# Antibody design against a DUF433 protein

A methionine, long, flexible and hydrophobic, sits in a loop of the site considered here, which also includes prolines, a phenylalanine and several acidic residues. The target is a DUF433 domain-containing protein from Terriglobia, possibly just one domain of it, and the binder is an antibody Fv. All structures and outcomes here are computed, and none comes from an experiment.

Target sequence: MSDSEEVARAITRDPETMHGVPVFSGTRVPVQTLFECIEGGDSLAEFLEGFPTVSSDLAIDALEEAKHLLLARTS

Starting Fv: VH: QVQLVQSGAEVKKPGASVKVSCKASGYTFTNYFISWVRQAPGQGIEWMGWINSKDGTTNYAQKVQGRVTMTTDRSTSTAYMDLRSLRSDDTAVYYCARERFYKYLGIYYPLGMDVWGQGTTVTVSS VL: DVVMTQSPLSLPVTLGQPASISCRSSQSLEDGLGQTNLNWFQQRPGQSPRRLIYKASYRASGVPDRFSGSGSGTDFTLKISRVEAEDVGFYYCMQDLQLPLTFGGGTKVEIK

Predicted structure:
């Protein structure tokens, strides 16, 4: 396994998966789908129901990563 | 609570038209399509088409193309299905059902028909 | 059009016993998101259809855990682990991969 640090990431970039956009690891669901659903008024639970291949842990990890990046840049 | 309530039973003669209503409540109407299906007595379920409640765009099953018009009224959260030139084989229970979808790169990913109306019996007889 | 074929057409079952319904599609129901676009509905006598299973194997909210779905590609199964009196009725599979949306012909489950 090259670079096992990538195992902890919730997000995979695969050029052939969904036209090379970032997806939730182990799925073909674009990470942006979570944010589009939330922005459109869905709860996290509603997103997870609609895209059941995405675990709650993966969705939470993506949210935590976005939070970390935002807080690092704004403070 | 999420609810779809349909108009009452109708008896029609061949050649007439019928307009069935489907009033939505308990959710954001414009976030869902409304599908219409029908079930003839003792038969399976046949999809007739759907309408995007946001912009009014439709897609109709080929069997009813040219005879059906689906519309919505956003101010009352109501979908309508108008079937014209009725024939005896249009006798059925008509259902509306809402469908959630995710659109990505021009492709719709429907999430199924999660809530259904109670049905509207339409009888076409001479 | 995607053709959906169910079997059996009629399924008499003894209360408390398992039931199994098969659905086969004329093409794969996998989409570009890796999801299987196969749904199961229950229609009790005199009622509208109720969603039981979506995406082949995920139970809809409020559906008892005695209902389970499985399968991928073109072959799908709905199982009821212990049939109860209220499970009488028709069961339909439906594909929502592409238009027109198409249903299986139905399976009548009855107690005897």
């Amino acid at each position: 396994m090259s670079d096992s640090e990538e195992v902890a990431r919730a997000i995979t970039r695969d050029p052939e998966t969904m036209h090379g956009v970032p997806v939730f690891s182990g799925t073909r669901v674009p990470v942006q789908t979570l944010f589009e659903c939330i922005e459109g008024g869905d709860s996290l639970a509603e997103f997870l129901e609609g895209f059941p291949t995405v675990s709650s842990d993966l969705a939470i990890d993506a949210l935590e990563e976005a939070k970390h990046l935002l807080l690092a840049r704004t403070s | 609570q999420v609810q779809l309530v349909q108009s009452g039973a109708e008896v029609k003669k061949p050649g007439a038209s019928v307009k069935v209503s489907c009033k939505a409540s308990g959710y954001t109407f414009t976030n869902y399509f409304i599908s219409w299906v029908r079930q003839a007595p003792g038969q399976g379920i046949e999809w007739m088409g759907w309408i995007n409640s946001k912009d009014g765009t439709t897609n109709y099953a080929q069997k009813v193309q040219g005879r059906v018009t689906m519309t919505t009224d956003r101010s009352t959260s109501t979908a309508y299905m108008d079937l014209r030139s009725l024939r005896s084989d249009d006798t059925a229970v008509y259902y509306c059902a809402r469908e959630r979808f995710y659109k990505y790169l021009g492709i719709y990913y429907p999430l199924g028909m999660d809530v259904w109306g109670q049905g509207t019996t339409v009888t076409v007889s001479s | 059009d995607v053709v959906m074929t169910q079997s059996p057409l009629s399924l008499p079952v003894t209360l408390g016993q398992p039931a199994s319904i098969s659905c086969r599609s004329s093409q794969s129901l996998e989409d570009g998101l890796g999801q299987t676009n196969l749904n199961w509905f229950q229609q009790r006598p005199g009622q509208s259809p109720r969603r039981l299973i979506y995406k082949a194997s995920y139970r809809a909210s409020g559906v008892p855990d005695r209902f389970s779905g499985s399968g991928s590609g073109t072959d799908f199964t709905l199982k009821i682990s212990r049939v109860e009196a209220e499970d009488v009725g028709f069961y339909y599979c439906m594909q929502d991969l592409q238009l027109p949306l198409t249903f299986g012909g139905g399976t009548k489950v009855e107690i005897k």

Numbering runs sequentially along each chain. Binder residues are marked heavy or light, and unmarked residues are the target's. Each trial is compared with the parent, the best design up to that point.

## 1. Heavy Y104P + L105Y

What do a proline and a tyrosine do in CDR-H3?

Prediction: Affinity is about unchanged, and the starting design remains the parent. That design has no reliable modelled pose. In the variant, heavy Pro104 rests on Pro30, while heavy Tyr105 lies against Val21, Pro30 and Gln32 and hydrogen-bonds to the last. These contacts do not explain the lack of gain.

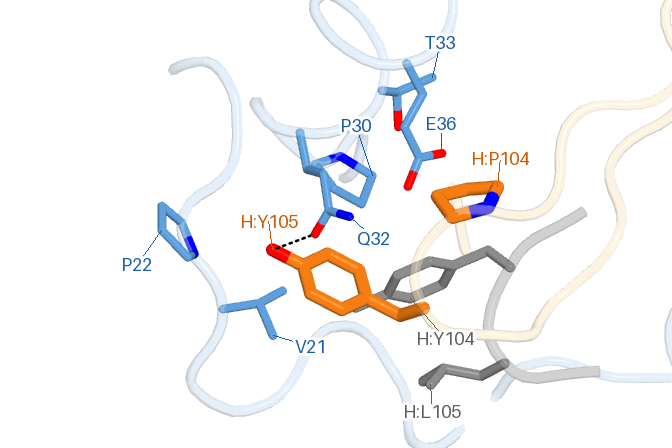
Heavy Y104P + L105Y near Val21, Pro30 and Gln32, with old side chains gray (overlaid on the new pose), new ones orange and target residues blue. Each close-up shows one of several predicted models, with close polar atoms joined by dashes; a bond that most other predictions lack is treated as absent in the text.

## 2. Heavy R100N + light Y58L

How do smaller residues fare in CDR-H3 and CDR-L2?

Prediction: The variant is predicted to bind more weakly and is dropped. It gives up a positive charge and an aromatic ring, but neither design is placed reliably enough to show which matters.

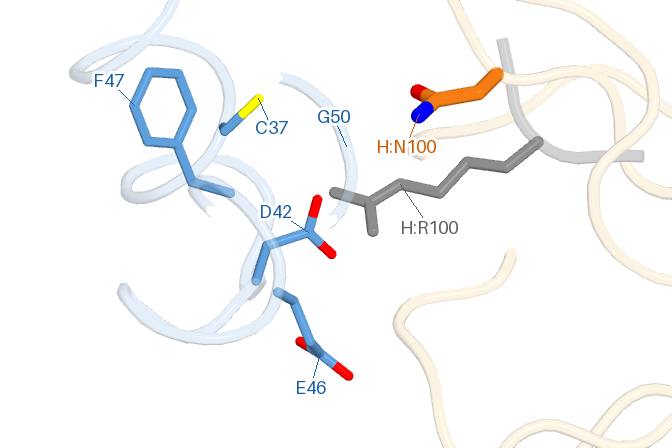
Heavy R100N near Asp42, Glu46 and Gly50.

## 3. Heavy Y104L + light Y58D

What if two tyrosines, in CDR-H3 and CDR-L2, become leucine and aspartate?

Prediction: Predicted affinity falls, so the parent stays. Another acid may be unwelcome at an acidic site, though without a settled pose this is a guess.

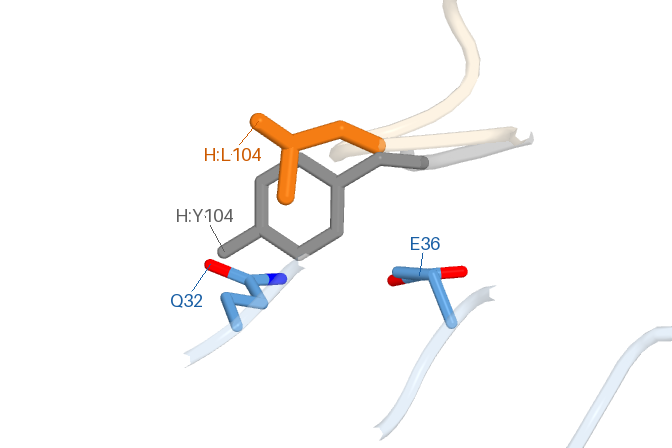
Heavy Y104L near Gln32 and Glu36.

## 4. Light D31K + L33P

How does CDR-L1 take a charge reversal and a proline?

Prediction: Weaker binding is predicted, and the pair is discarded. Proline restricts the backbone and could reshape the loop, but the pose remains too uncertain to tell.

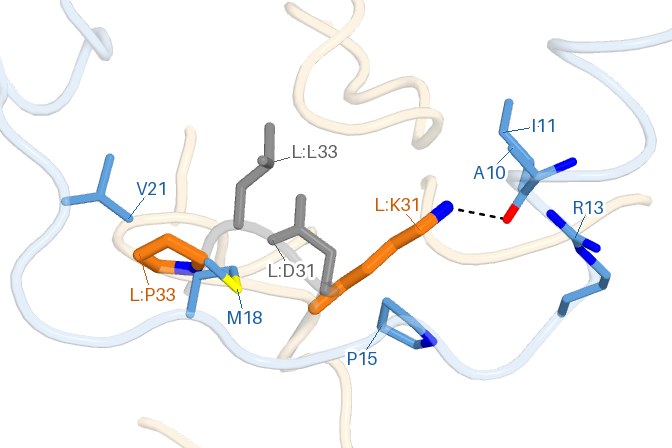
Light D31K + L33P near Arg13, Pro15, Met18 and Val21.

## 5. Heavy Y102F + light L33F

What does a phenylalanine in each of CDR-H3 and CDR-L1 bring?

Prediction: Predicted affinity rises sharply, and this becomes the parent. A defined pose emerges, with heavy Phe102 against Thr33 and Phe51, and light Phe33 against Met18 and Pro30. Flat, nonpolar rings plausibly suit these largely hydrophobic surfaces, although the two swaps cannot be credited separately.

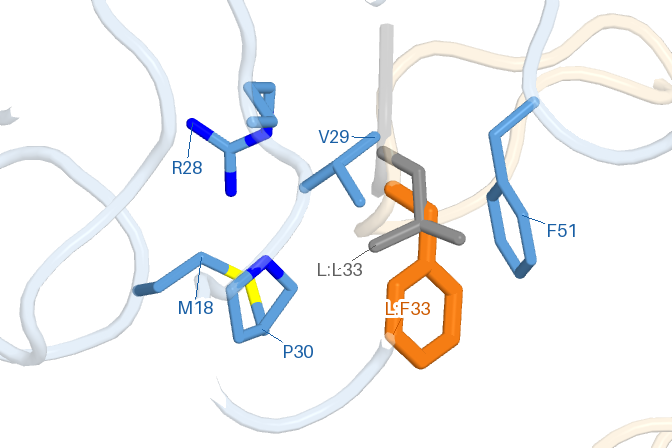
Light L33F among Met18, Val29, Pro30 and Phe51.

## 6. Heavy F102Y + Y104R

What happens when CDR-H3 regains a hydroxyl and takes an arginine?

Prediction: This design is predicted to bind more weakly and is set aside. Heavy Tyr102 keeps the ring's contacts, reaches Cys37 and hydrogen-bonds to Thr33 and Glu36. However, heavy Arg104 only grazes Gln32, whereas the tyrosine there covered Met18, Pro30 and Gln32. Light Phe33 also trades Met18 for Val29 and Phe51. The new hydrogen bonds may not repay the lost nonpolar cover.

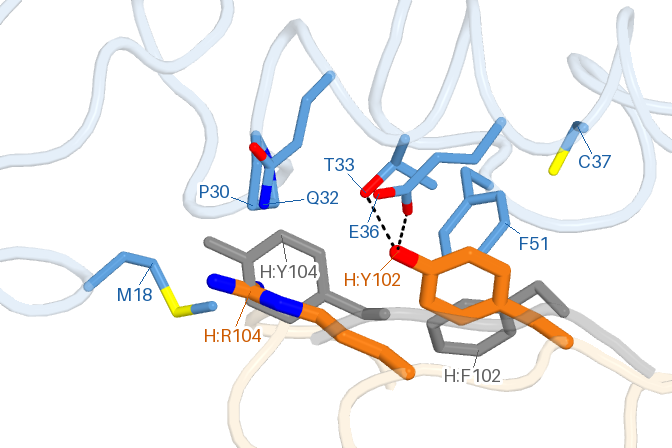
Heavy F102Y + Y104R near Met18, Pro30, Gln32, Thr33 and Glu36.

## 7. Heavy R100K + light Y58N

What follows from lysine in CDR-H3 and asparagine in CDR-L2?

Prediction: Predicted affinity falls steeply, and the parent is kept. In the parent, heavy Arg100 forms salt bridges with Asp42 and Glu49, leans on Glu46 and hydrogen-bonds to its backbone, while light Tyr58 covers Pro52. The variant has no dependable pose. Lysine keeps the charge but may not bridge several partners as arginine's broad guanidinium does; the missing ring could matter too.

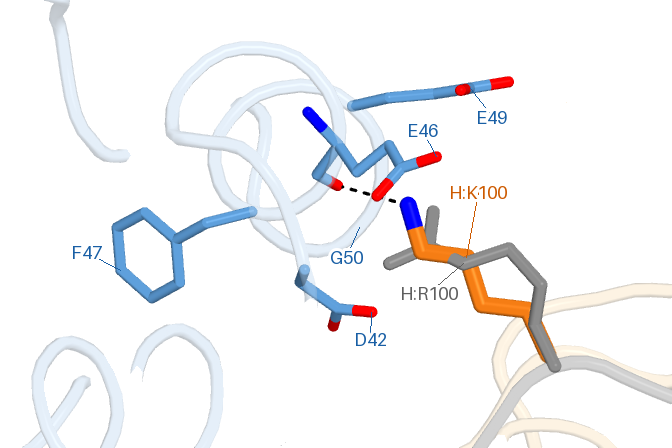
Heavy R100K near Asp42, Glu46 and Glu49.

## 8. Heavy L105V + light Y58V

How does valine serve in both CDR-H3 and CDR-L2?

Prediction: The pair lowers predicted affinity and is not kept. Heavy Leu105 only brushed Gln32, and valine makes no lasting contact. Light Val58 still meets Pro52, but probably offers it less surface than a tyrosine ring does.

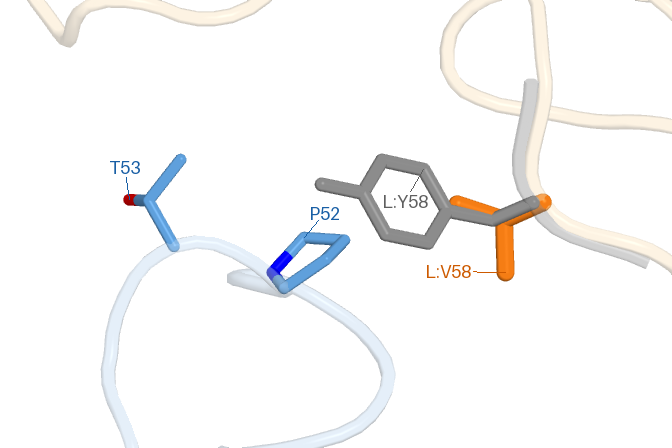
Light Y58V beside Pro52 and Thr53.

## 9. Light E30D + G32M

What comes of shortening an acid and replacing a glycine in CDR-L1?

Prediction: The variant is predicted to bind more tightly and takes over as parent. Light Met32 retains the glycine's backbone hydrogen bond to Arg28 and adds a side chain against Met18, although heavy Tyr104 loses touch with Gln32. Neither acid at light 30 makes steady contact, so the pairing of methionines is the likelier, though unproven, cause.

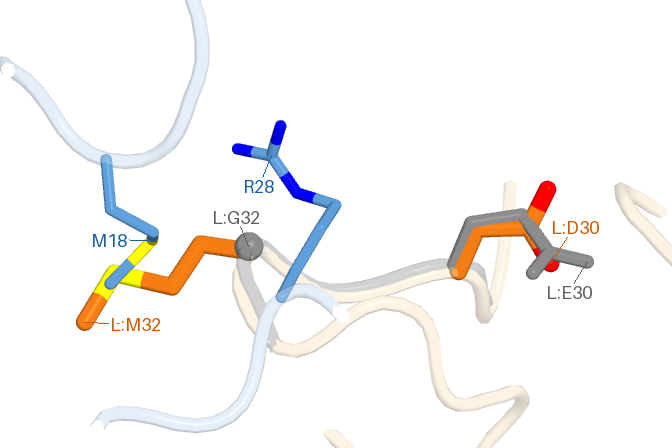
Light E30D + G32M with Met18 and Arg28.

## 10. Light F33L + Y58F

What if CDR-L1 gets its leucine back and CDR-L2 loses a hydroxyl?

Prediction: A large fall in predicted affinity leaves the parent in place. Light Phe58 still covers Pro52, and light Leu33 touches Val29 and Phe51 as well as Met18 and Pro30. But the pose shifts: heavy Arg100 loses Glu46 and Glu49, and heavy Asp114 approaches the like-charged Glu49. Extra local contacts apparently cannot offset a poorer fit at the acidic patch.

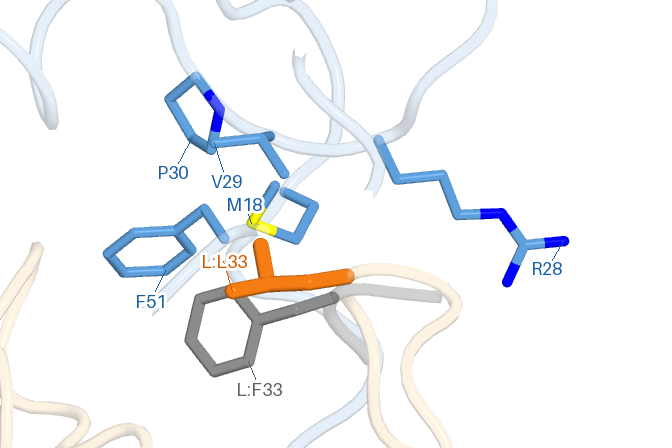
Light F33L among Met18, Val29, Pro30 and Phe51.

## 11. Light F33H + G34R

How do histidine and arginine sit side by side in CDR-L1?

Prediction: Much weaker binding is predicted, and both are rejected. In the parent, light Phe33 covers Met18 and Pro30, and light Gly34 skims Arg28 and Thr53; the variant cannot be placed with confidence. Histidine may be too polar here, and the new arginine could crowd or repel Arg28.

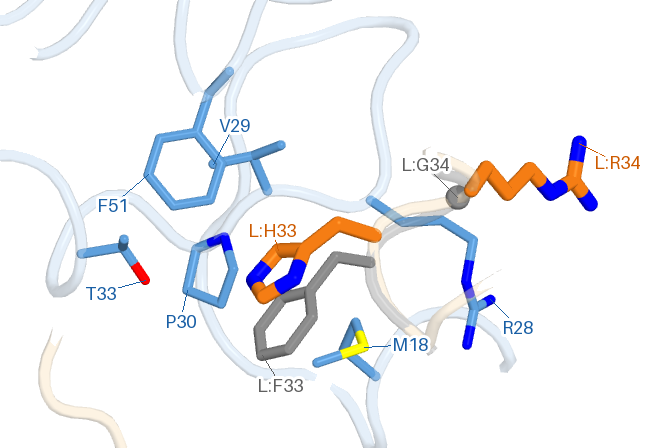
Light F33H + G34R near Met18, Arg28 and Pro30.

## 12. Light M32A + F33L

What is the effect of trimming two neighbouring CDR-L1 side chains?

Prediction: Predicted affinity drops a long way, so the parent stands. Light Ala32 scarcely reaches Met18 or Arg28, and the backbone hydrogen bond is gone. Light Leu33 makes the same contacts as in trial 10, and again the binder shifts and heavy Arg100 loses Glu46 and Glu49, though light Arg51 now pairs with Glu49. The shared swap suggests that the ring at light 33 helps set the whole pose.

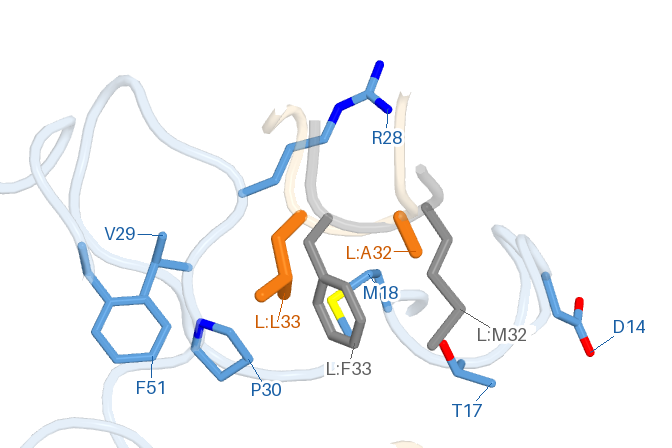
Light M32A + F33L near Met18, Arg28, Pro30 and Phe51.

## 13. Heavy Y32R + Y104W

What do an arginine in CDR-H1 and a larger ring in CDR-H3 do?

Prediction: Predicted affinity holds roughly level, and the parent is retained. Heavy Arg32 forms salt bridges with Asp42 and Glu46, where tyrosine merely brushed Glu46. Heavy Trp104 adds Val21 and Gln32 to the Met18 and Pro30 contacts. Why these additions bring no gain is unclear.

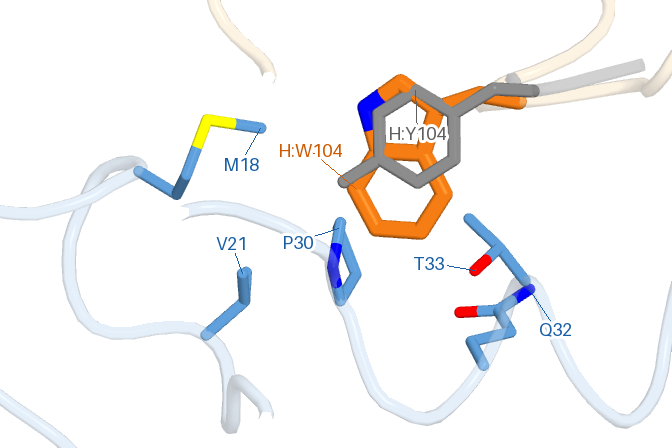
Heavy Y104W near Met18, Val21, Pro30 and Gln32.

## 14. Light Y54R + K55L

What if a positive charge moves from CDR-L2 to the adjacent framework position?

Prediction: Predicted affinity rises, making this the new parent. Like the tyrosine, light Arg54 lies against Glu49 and hydrogen-bonds to its backbone, while light Leu55 takes over the lysine's contact with Pro52. Light Gln35 gains a hydrogen bond to the Gly50 backbone, and heavy Arg100 loses its packing against Glu46. With contacts so similar, better-matched chemistry is a plausible reason: a cation beside an acid, though without a salt bridge, and a nonpolar group beside proline.

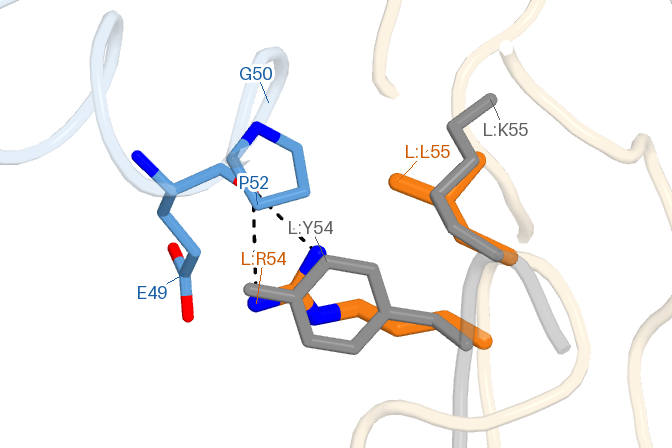
Light Y54R + K55L beside Glu49, Gly50 and Pro52.

## 15. Heavy N31Q + light F33Y

How are a longer amide in CDR-H1 and an added hydroxyl in CDR-L1 received?

Prediction: The design is predicted to bind far more weakly and is dropped. Its pose is no longer well defined. Heavy Asn31 only skirted Gly40 and Gly41, whereas light Phe33 sat against Met18 and Pro30, so suspicion falls mainly on a hydroxyl entering that nonpolar patch.

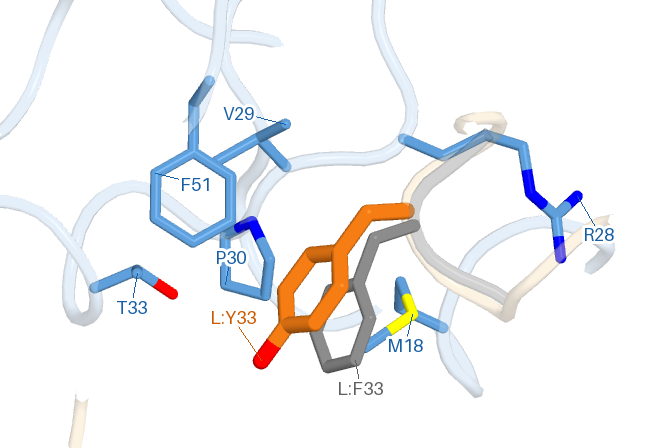
Light F33Y near Met18, Pro30 and Phe51.

## 16. Heavy E99M + light S57P

What do methionine in CDR-H3 and proline in CDR-L2 contribute?

Prediction: Little changes in predicted affinity, and the parent stays. Neither position holds a steady contact before or after, which fits the outcome, although heavy Arg100 settles against Glu46 again.

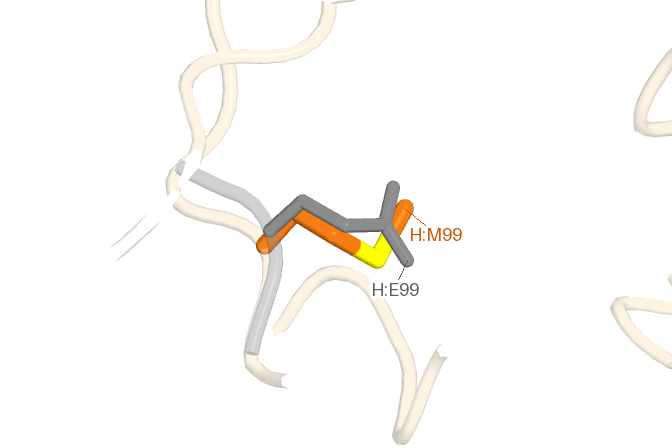
Heavy E99M, with no target residue close enough to be drawn.

## What does this target want from a binder?

The best design comes from trial 14 and carries heavy Y102F and light E30D + G32M + L33F + Y54R + K55L. It is predicted to bind far more tightly than the start, with moderate confidence in the modelled interface.

Final Fv: VH: QVQLVQSGAEVKKPGASVKVSCKASGYTFTNYFISWVRQAPGQGIEWMGWINSKDGTTNYAQKVQGRVTMTTDRSTSTAYMDLRSLRSDDTAVYYCARERFFKYLGIYYPLGMDVWGQGTTVTVSS VL: DVVMTQSPLSLPVTLGQPASISCRSSQSLDDMFGQTNLNWFQQRPGQSPRRLIRLASYRASGVPDRFSGSGSGTDFTLKISRVEAEDVGFYYCMQDLQLPLTFGGGTKVEIK

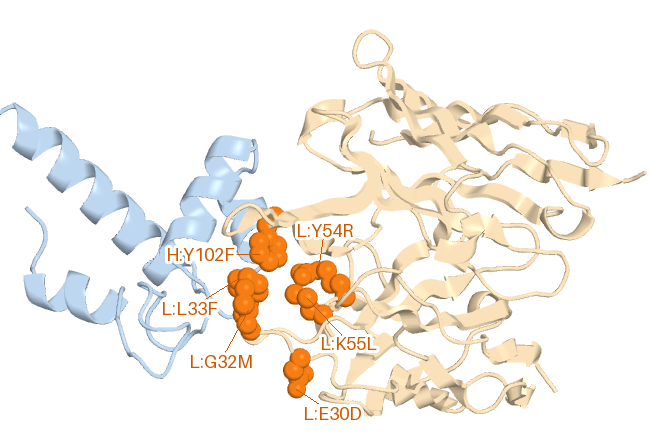
The final complex, with the target pale blue, the binder pale orange and side chains that differ from the start as orange spheres.

The predictions favor nonpolar cover for Met18 and Pro30: phenylalanine at light 33, methionine at light 32 and tyrosine or tryptophan at heavy 104. They also favor phenylalanine at heavy 102 against Thr33 and Phe51, with light Leu55 and Tyr58 around Pro52.

At the acidic patch, they favor arginine at heavy 100, bridging Asp42 and Glu49, and at light 54. Hydrogen bonds to the backbones of Glu46, Glu49 and Gly50 complete this part of the interface.

They argue against smaller or more polar residues at light 33, replacing heavy Arg100, shrinking light Tyr58 and disturbing the pose for extra contacts. Because every swap comes paired with another, each single-position preference remains an inference.